User: A glycine, with no side chain to cover its stretch of helix, lies under a phenylalanine of the starting minibinder. The target is the flagellar export chaperone FliS from Vogesella.

Target sequence: MNRLALQQLNKAYGHDALEAAVYGASPVGLIVMLYDGAITALRKAQIEIRNGNFIEKGRLLGKGLDIINGLDTVLNLEKGGEVTANLRDLYGYMKQRLGVANMKNDPAIIDEQIRLLEDLVSAWRQLEKMQEQGQAAGKV

Starting binder: DKELEKPKELAKKLMEEAKKSGSEDYPPYKFLYNLLKAVIAAVEVPEPMRKFVVKVLSGEDSEKALKEFEKEAKEIRQ

Predicted complex (target, then binder):
């Protein structure tokens, strides 16, 4: 199978390429995709605040909140204990701060959440990379 | 107010650890990596999540997509 030709075909069909990537992604890969989507939505919301487009800003902040709620849904607090509860609490903090940013049209508050998401996704990306490199042998 | 105190302190701790990221004495991502390594065993991605991801990233109505995902995920766990 020619990987380069397959990549070019996927680029030519944007929605089909997205669907193929999502259905081929690992569980951690799905989390990374959602983080990137949330960061993108929040950055666009900052732009819309600066341009005075408050209806579109509200839609974009809502999208970021909806993505964070989706991330919250996949946490199993019964199995994960306090560490998983800490991540859920951090998601709750982000959602609260985005509600305040929406009310105040304050891009600095949005920037704080973006930085938190970027730090988290960098760690998720490293975990995803380790899993793809066959860490079935490593666990210590 | 007390209900919000714990999440606020956790966010401050995370931001403080992120500020240390990249120093010679504190390699980047180490705190977050160890945190998420412990969480990954508790992440349960139900099949409807893939549909949610496609809908949200393709630009569909995210609120509707989320409500569908939450309902489907709850039904699988129930």
């Amino acid at each position: 199978m020619n990987r380069l030709a397959l990549q070019q075909l996927n680029k030519a069909y944007g929605h089909d390429a997205l669907e193929a990537a999502v259905y081929g992604a690992s569980p951690v890969g799905l989390i990374v995709m959602l983080y990137d989507g949330a960061i993108t939505a929040l950055r666009k919301a900052q732009i819309e605040i600066r341009n005075g487009n408050f209806i579109e800003k509200g839609r974009l902040l809502g999208k970021g909140l909806d993505i964070i709620n989706g991330l919250d849904t996949v946490l199993n607090l019964e199995k994960g204990g306090e560490v998983t509860a800490n991540l859920r609490d951090l998601y709750g903090y982000m959602k609260q701060r985005l509600g305040v940013a929406n009310m105040k049209n304050d891009p600095a508050i949005i920037d704080e959440q973006i930085r938190l998401l970027e730090d988290l996704v960098s760690a998720w990306r490293q975990l995803e990379k380790m899993q793809e490199q066959g860490q079935a042998a490593g666990k210590v | 107010d007390k209900e919000l105190e714990k999440p606020k302190e956790l966010a401050k701790k995370l931001m403080e650890e992120a500020k240390k990221s990249g120093s010679e004495d504190y390699p980047p991502y180490k705190f977050l990596y160890n945190l998420l390594k412990a969480v990954i065993a508790a992440v349960e991605v139900p099949e409807p999540m893939r549909k949610f991801v496609v809908k949200v990233l393709s630009g569909e109505d995210s609120e509707k997509a989320l409500k569908e995902f939450e309902k489907e995920a709850k039904e699988i766990r129930q």

How does that binder sit?

Advisor: Its three helices lie against a largely helical site, with binder Phe52 over target Gly70. The structures are computed, and every verdict on binding is a prediction from the modelled interface, not a measurement. Each design adds mutations to the template, the best binder so far.

User: What happens with phenylalanine 52 to arginine? The ring rests on target Leu34 and Gly70.

Advisor: Predicted affinity falls sharply, and no reliable pose emerges. The patch probably suits a flat, hydrophobic ring and offers little to a buried charge.

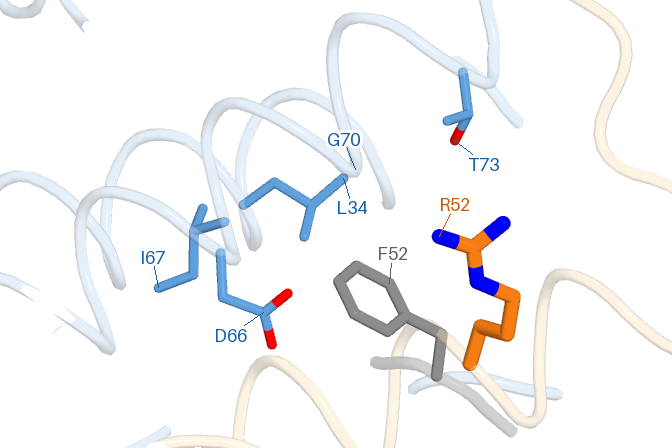
Phenylalanine 52 to arginine near Leu34 and Gly70, with the old side chain gray, the new one orange and target residues blue. In every panel, a dashed line is a polar contact in that particular model; the text follows the consensus of the predictions, so the two can differ.

User: And arginine 50 to tyrosine with phenylalanine 52 to valine? Binder Arg50 lies against target Val22, Tyr23 and Leu30 and hydrogen bonds to the backbone of Val22 and Ala25.

Advisor: This design is expected to be a much weaker binder, and its placement is uncertain. Tyrosine may miss the backbone bonds and valine may underfill the ring's space; either could be responsible.

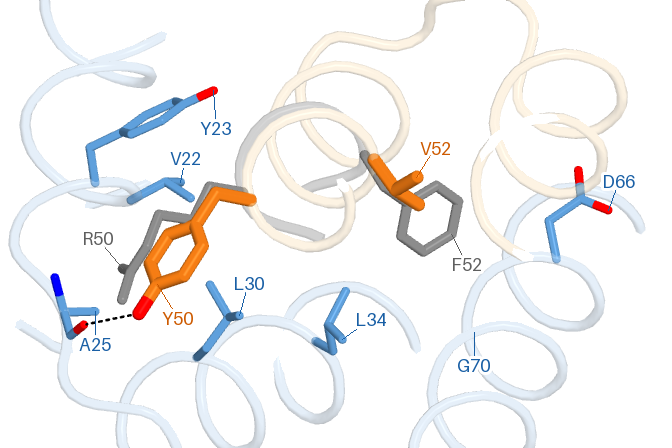
Arginine 50 to tyrosine and phenylalanine 52 to valine, with target Val22, Tyr23, Leu34 and Gly70.

User: What about lysine 8 to phenylalanine with alanine 42 to serine? The lysine touches target Tyr93; the alanine touches target Lys79 and bonds backbone to backbone with Asn76.

Advisor: Predicted affinity holds level. The phenylalanine finds no steady partner, and the serine only grazes target Val74, Leu75 and Asn76. The original contacts seem dispensable, or are offset by new packing on target Trp124 and Val74.

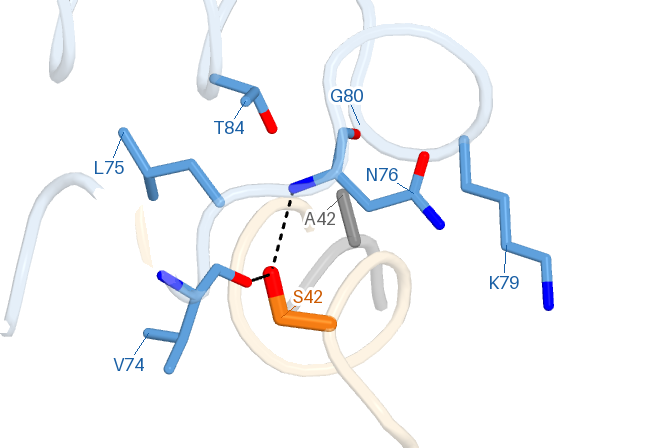
Alanine 42 to serine beside target Val74, Leu75 and Asn76.

User: Suppose the mutations are tyrosine 33 to asparagine and serine 62 to isoleucine. The tyrosine covers target Gln126, Leu127 and Met130, while the serine touches target Lys63 and hydrogen bonds to Asp66.

Advisor: There is a large fall in predicted affinity, with no dependable pose. Losing a broad ring or a hydroxyl could each matter, and the pair cannot separate them.

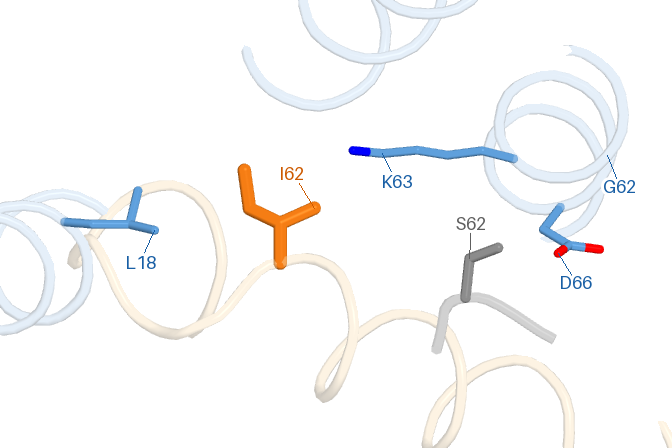
Serine 62 to isoleucine near target Lys63 and Asp66, with the variant laid onto the earlier pose.

User: How about leucine 14 to isoleucine with leucine 66 to alanine? The first contacts target Leu90 and Leu116, the second target Asp66 and Asn69.

Advisor: The design is expected to bind about as well as the template. The pose shifts, the isoleucine has no lasting contact, and the alanine still touches target Asp66. A new hydrogen bond from binder Glu47 to target Tyr23 may help compensate.

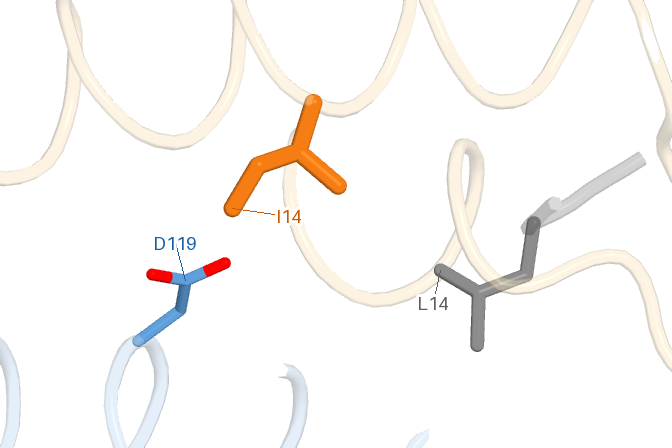
Leucine 14 to isoleucine near target Asp119, with the old binder laid onto the new pose.

User: What does proline 7 to leucine do? The proline sits against target Asp89 and Tyr93.

Advisor: It leaves predicted affinity essentially unchanged. The binder repositions, bringing the leucine to target Gln131. Its first helix gives up contacts while its second gains them on target Trp124 and Leu127, apparently an even trade.

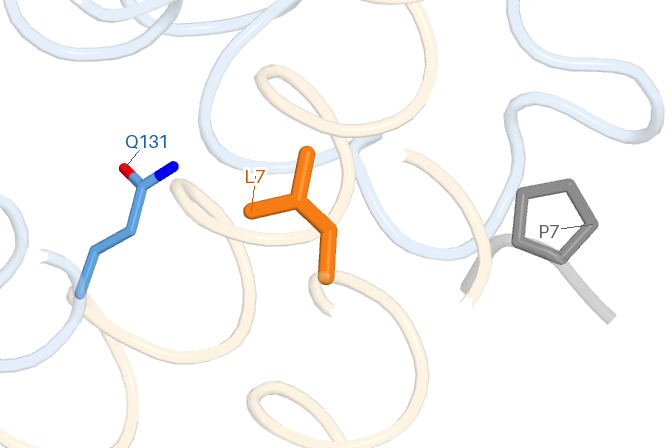
Proline 7 to leucine beside target Gln131, with the old binder laid onto the new pose.

User: Take glutamate 44 to isoleucine with valine 54 to glutamate. The original glutamate hydrogen bonds to target Val74 and Asn76 and forms a salt bridge with Lys79. The valine nestles among target His15, Glu19, Val22 and Tyr23.

Advisor: A far weaker binder is expected, with no trustworthy pose. Isoleucine cannot form the salt bridge, and the new glutamate would put negative charge beside target Glu19. Either or both may explain the fall.

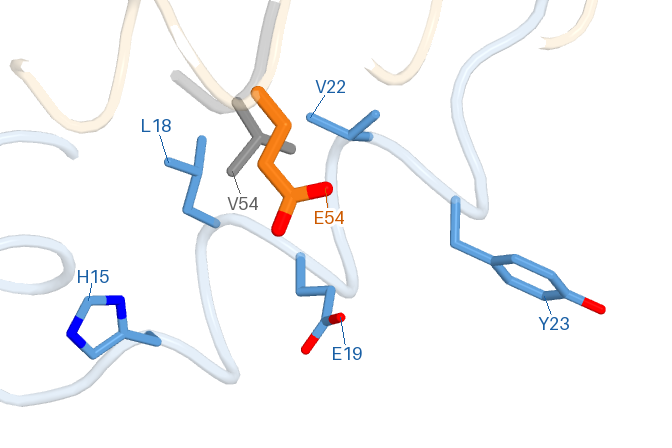
Valine 54 to glutamate among target His15, Glu19, Val22 and Tyr23.

User: And alanine 11 to glycine with alanine 18 to valine? The former touches target Tyr93, and the latter just brushes target Asp119.

Advisor: Predicted affinity stays about where it is. In a shifted pose, the glycine skims target Leu90 and the valine meets target Ala123. The first helix again seems to have more than one acceptable resting place.

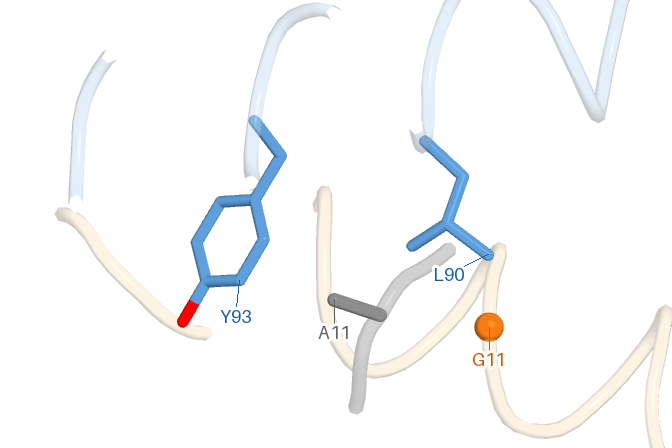
Alanine 11 to glycine near target Leu90 and Tyr93.

User: What about tyrosine 29 to methionine, where the ring leans on target Ser122?

Advisor: No real change in affinity is predicted. The pose moves and the methionine settles against target Met130, suggesting that this position does not need a ring.

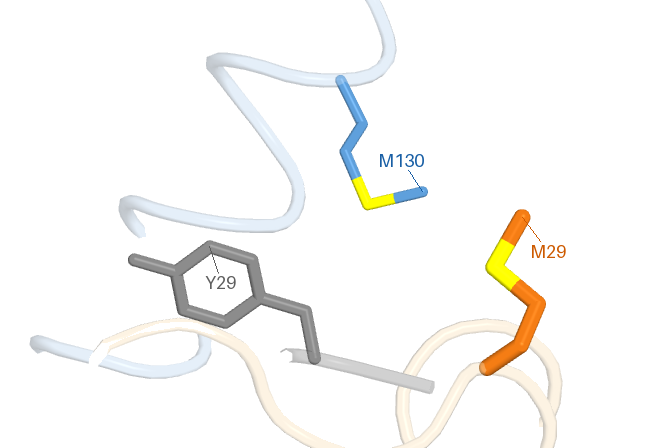
Tyrosine 29 to methionine beside target Met130, with the old binder laid onto the new pose.

User: How does proline 46 to leucine fare? The proline makes only glancing contact with target Val74.

Advisor: Predicted affinity rises, and this design becomes the template. The leucine itself only brushes target Pro27 and Leu30, but the pose shifts: binder Phe31 and Leu35 reach target Ala123, and binder Asn34 reaches target Val83. Removing proline's backbone constraint may let the second helix seat better, though other shifts bring no predicted gain.

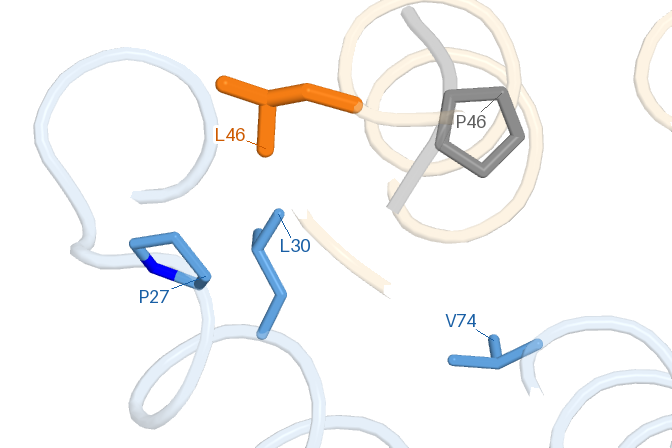
Proline 46 to leucine near target Pro27, Leu30 and Val74.

User: On that template, what about serine 62 to glutamine with arginine 77 to methionine? The serine hydrogen bonds to target Asp66. The arginine touches target Asn76 and bonds to the backbone of Thr73, Val74 and Leu75.

Advisor: Predicted affinity falls steeply. The glutamine keeps the bond to target Asp66, whereas the methionine merely rests on target Leu77. That points to the arginine's lost backbone bonds, although binder Glu63 also loses its bond to target Asp66 and sits close to that like charge.

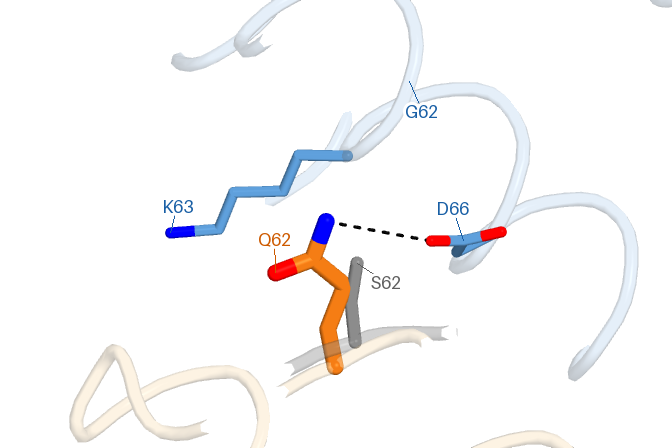
Serine 62 to glutamine beside target Gly62, Lys63 and Asp66.

User: And leucine 36 to tyrosine? The leucine lies against target Leu127.

Advisor: The expected binding strength is much the same. The tyrosine holds no steady contact, but binder Leu35 picks up target Leu127, which may cover the loss.

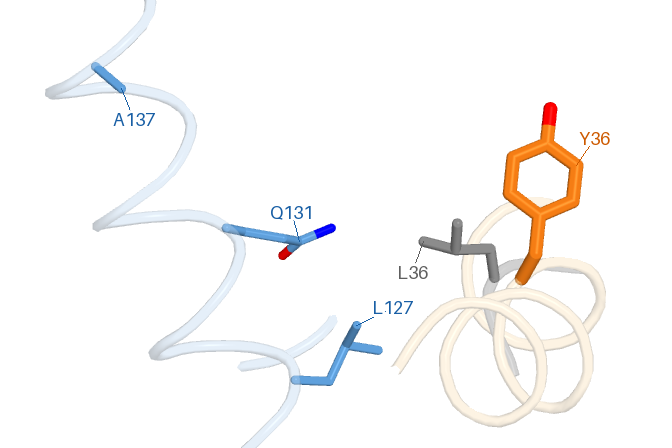
Leucine 36 to tyrosine near target Leu127 and Gln131.

User: What comes of lysine 2 to glutamate with glutamate 70 to valine? The lysine has no regular partner, and the original glutamate touches target Thr73.

Advisor: Predicted affinity hardly moves. Binder position 2 remains free and the valine still touches target Thr73, so neither original charge appears essential.

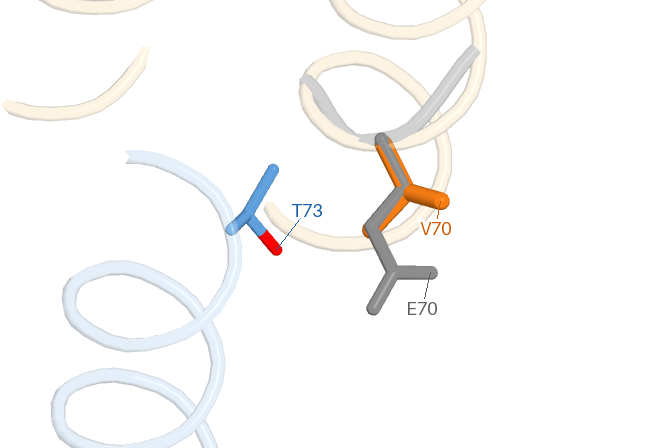
Glutamate 70 to valine beside target Thr73.

User: How about leucine 10 to methionine? The leucine meets target Asn86 and Asp89.

Advisor: The design is expected to be neither stronger nor weaker. Methionine keeps only the contact with target Asp89; this polar patch probably has little preference between similar hydrophobic side chains.

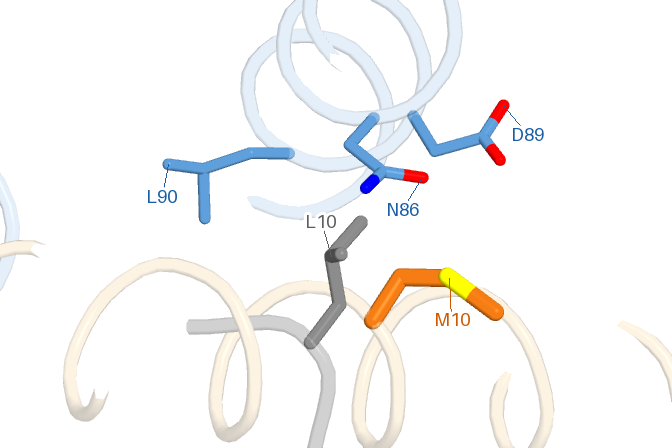
Leucine 10 to methionine near target Asn86, Asp89 and Leu90.

User: Consider alanine 11 to leucine with leucine 66 to tyrosine. The alanine now touches target Leu116, and the original leucine touches target Asp66 and Asn69.

Advisor: Again predicted affinity is steady. The new leucine reaches target Leu116 and Asp119, and the tyrosine lies on target Asn69 and Gly70. Both positions take smaller and larger residues, so neither looks like a snug pocket.

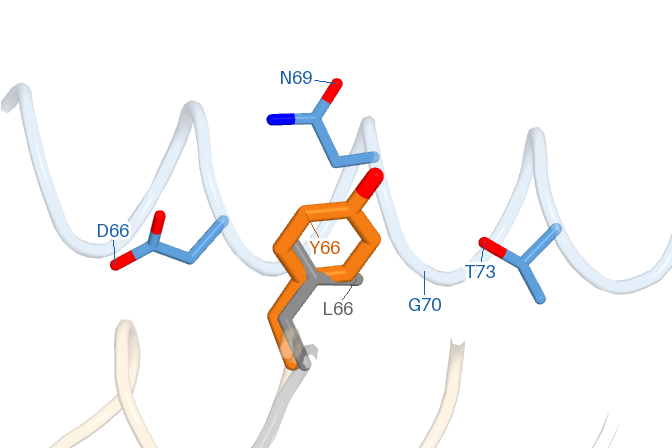
Leucine 66 to tyrosine near target Asp66, Asn69 and Gly70.

User: What about leucine 4 to valine with asparagine 34 to aspartate? The leucine grazes target Tyr93, Gln96 and Arg97, and the asparagine rests on target Val83.

Advisor: A stronger binder is expected, and both mutations join the template. The valine packs against target Tyr93 and Arg97, while the aspartate hydrogen bonds to target Asn86. Closer packing and a good acceptor for that amide could each contribute.

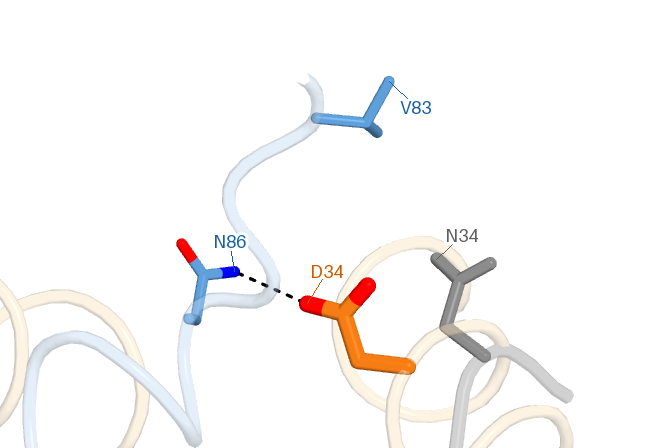
Asparagine 34 to aspartate beside target Val83 and Asn86.

User: From there, what do valine 4 to glutamine and glutamate 63 to asparagine do? The valine has those contacts with target Tyr93 and Arg97, and the glutamate's backbone bonds to target Asp66.

Advisor: Predicted affinity falls. The asparagine keeps the backbone bond and adds a side-chain bond to target Asp66, but the glutamine only skims its neighbours, and binder Asp34 lets go of target Asn86. Those losses may outweigh the gain.

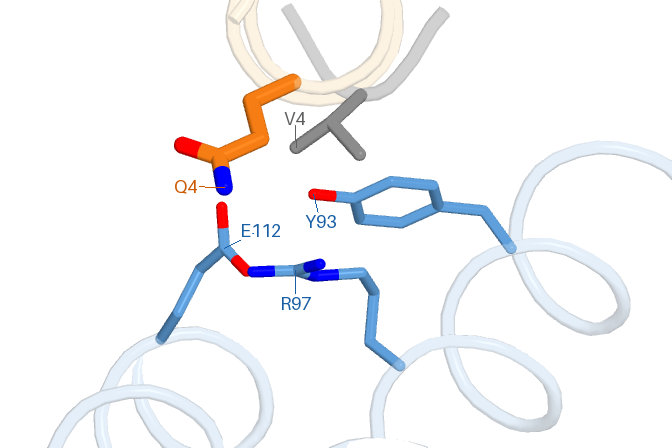
Valine 4 to glutamine near target Tyr93, Arg97 and Glu112, with the old binder laid onto the new pose.

User: And valine 39 to isoleucine? The valine sits on target Val28.

Advisor: This is expected to be a weaker binder. Isoleucine still touches target Val28, but binder Ala38 leaves target Trp124 and binder Asp34 loses its bond to target Asn86. The extra bulk may nudge the helix out of place, despite a salt bridge gained between binder Glu44 and target Lys79.

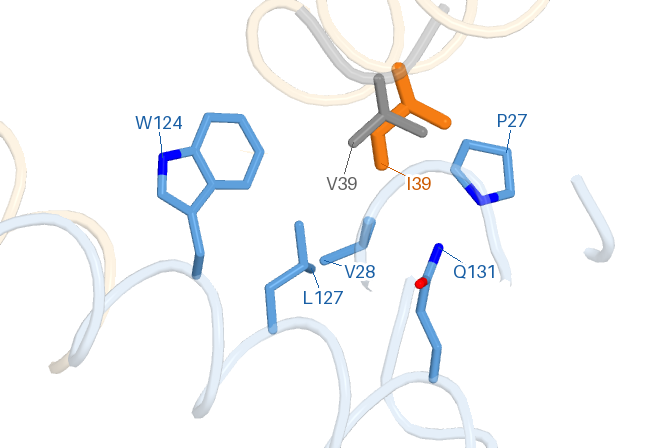
Valine 39 to isoleucine near target Val28 and Trp124.

User: Which design is best overall?

Advisor: The template carrying proline 46 to leucine, leucine 4 to valine and asparagine 34 to aspartate. Its modelled interface is confident, and it is expected to be a much stronger binder than the start.

Final binder: DKEVEKPKELAKKLMEEAKKSGSEDYPPYKFLYDLLKAVIAAVEVLEPMRKFVVKVLSGEDSEKALKEFEKEAKEIRQ

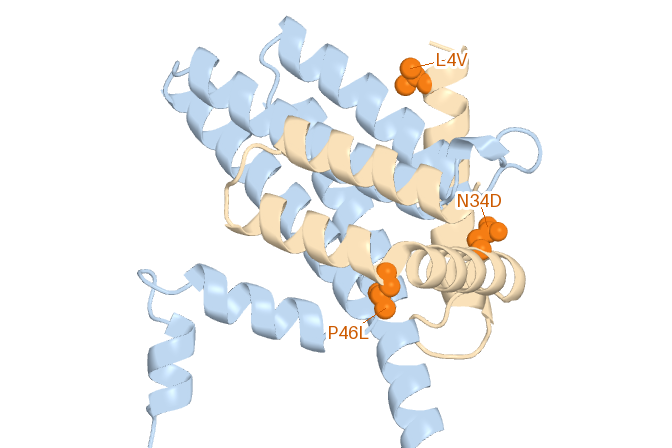
The final complex, with the target pale blue, the binder pale orange and side chains that differ from the start as orange spheres.

User: So what does this target want from a binder?

Advisor: The predictions favor a hydrophobic centre: binder Phe52 over target Leu34 and Gly70, with binder Met49, Val53 and Val54 covering the surface around target Val22 and Leu30. Binder Phe31 and Leu35 extend the packing to target Leu87 and Trp124. Valine is preferred to isoleucine at binder position 39, and leucine to proline at 46.

Around that centre, they favor binder Arg77 bonding to the target backbone, Ser62 bonding to target Asp66, Asp34 bonding to target Asn86, Arg50 against target Tyr23, and a compact Val4 on target Tyr93. Support for these comes largely from paired mutations, so it is less certain.

Binder positions 10, 11 and 66 appear tolerant. The predictions argue against charge at binder position 52, extra bulk at 39 and, more tentatively, an acid at 54 or the loss of Arg77's hydrogen bonds.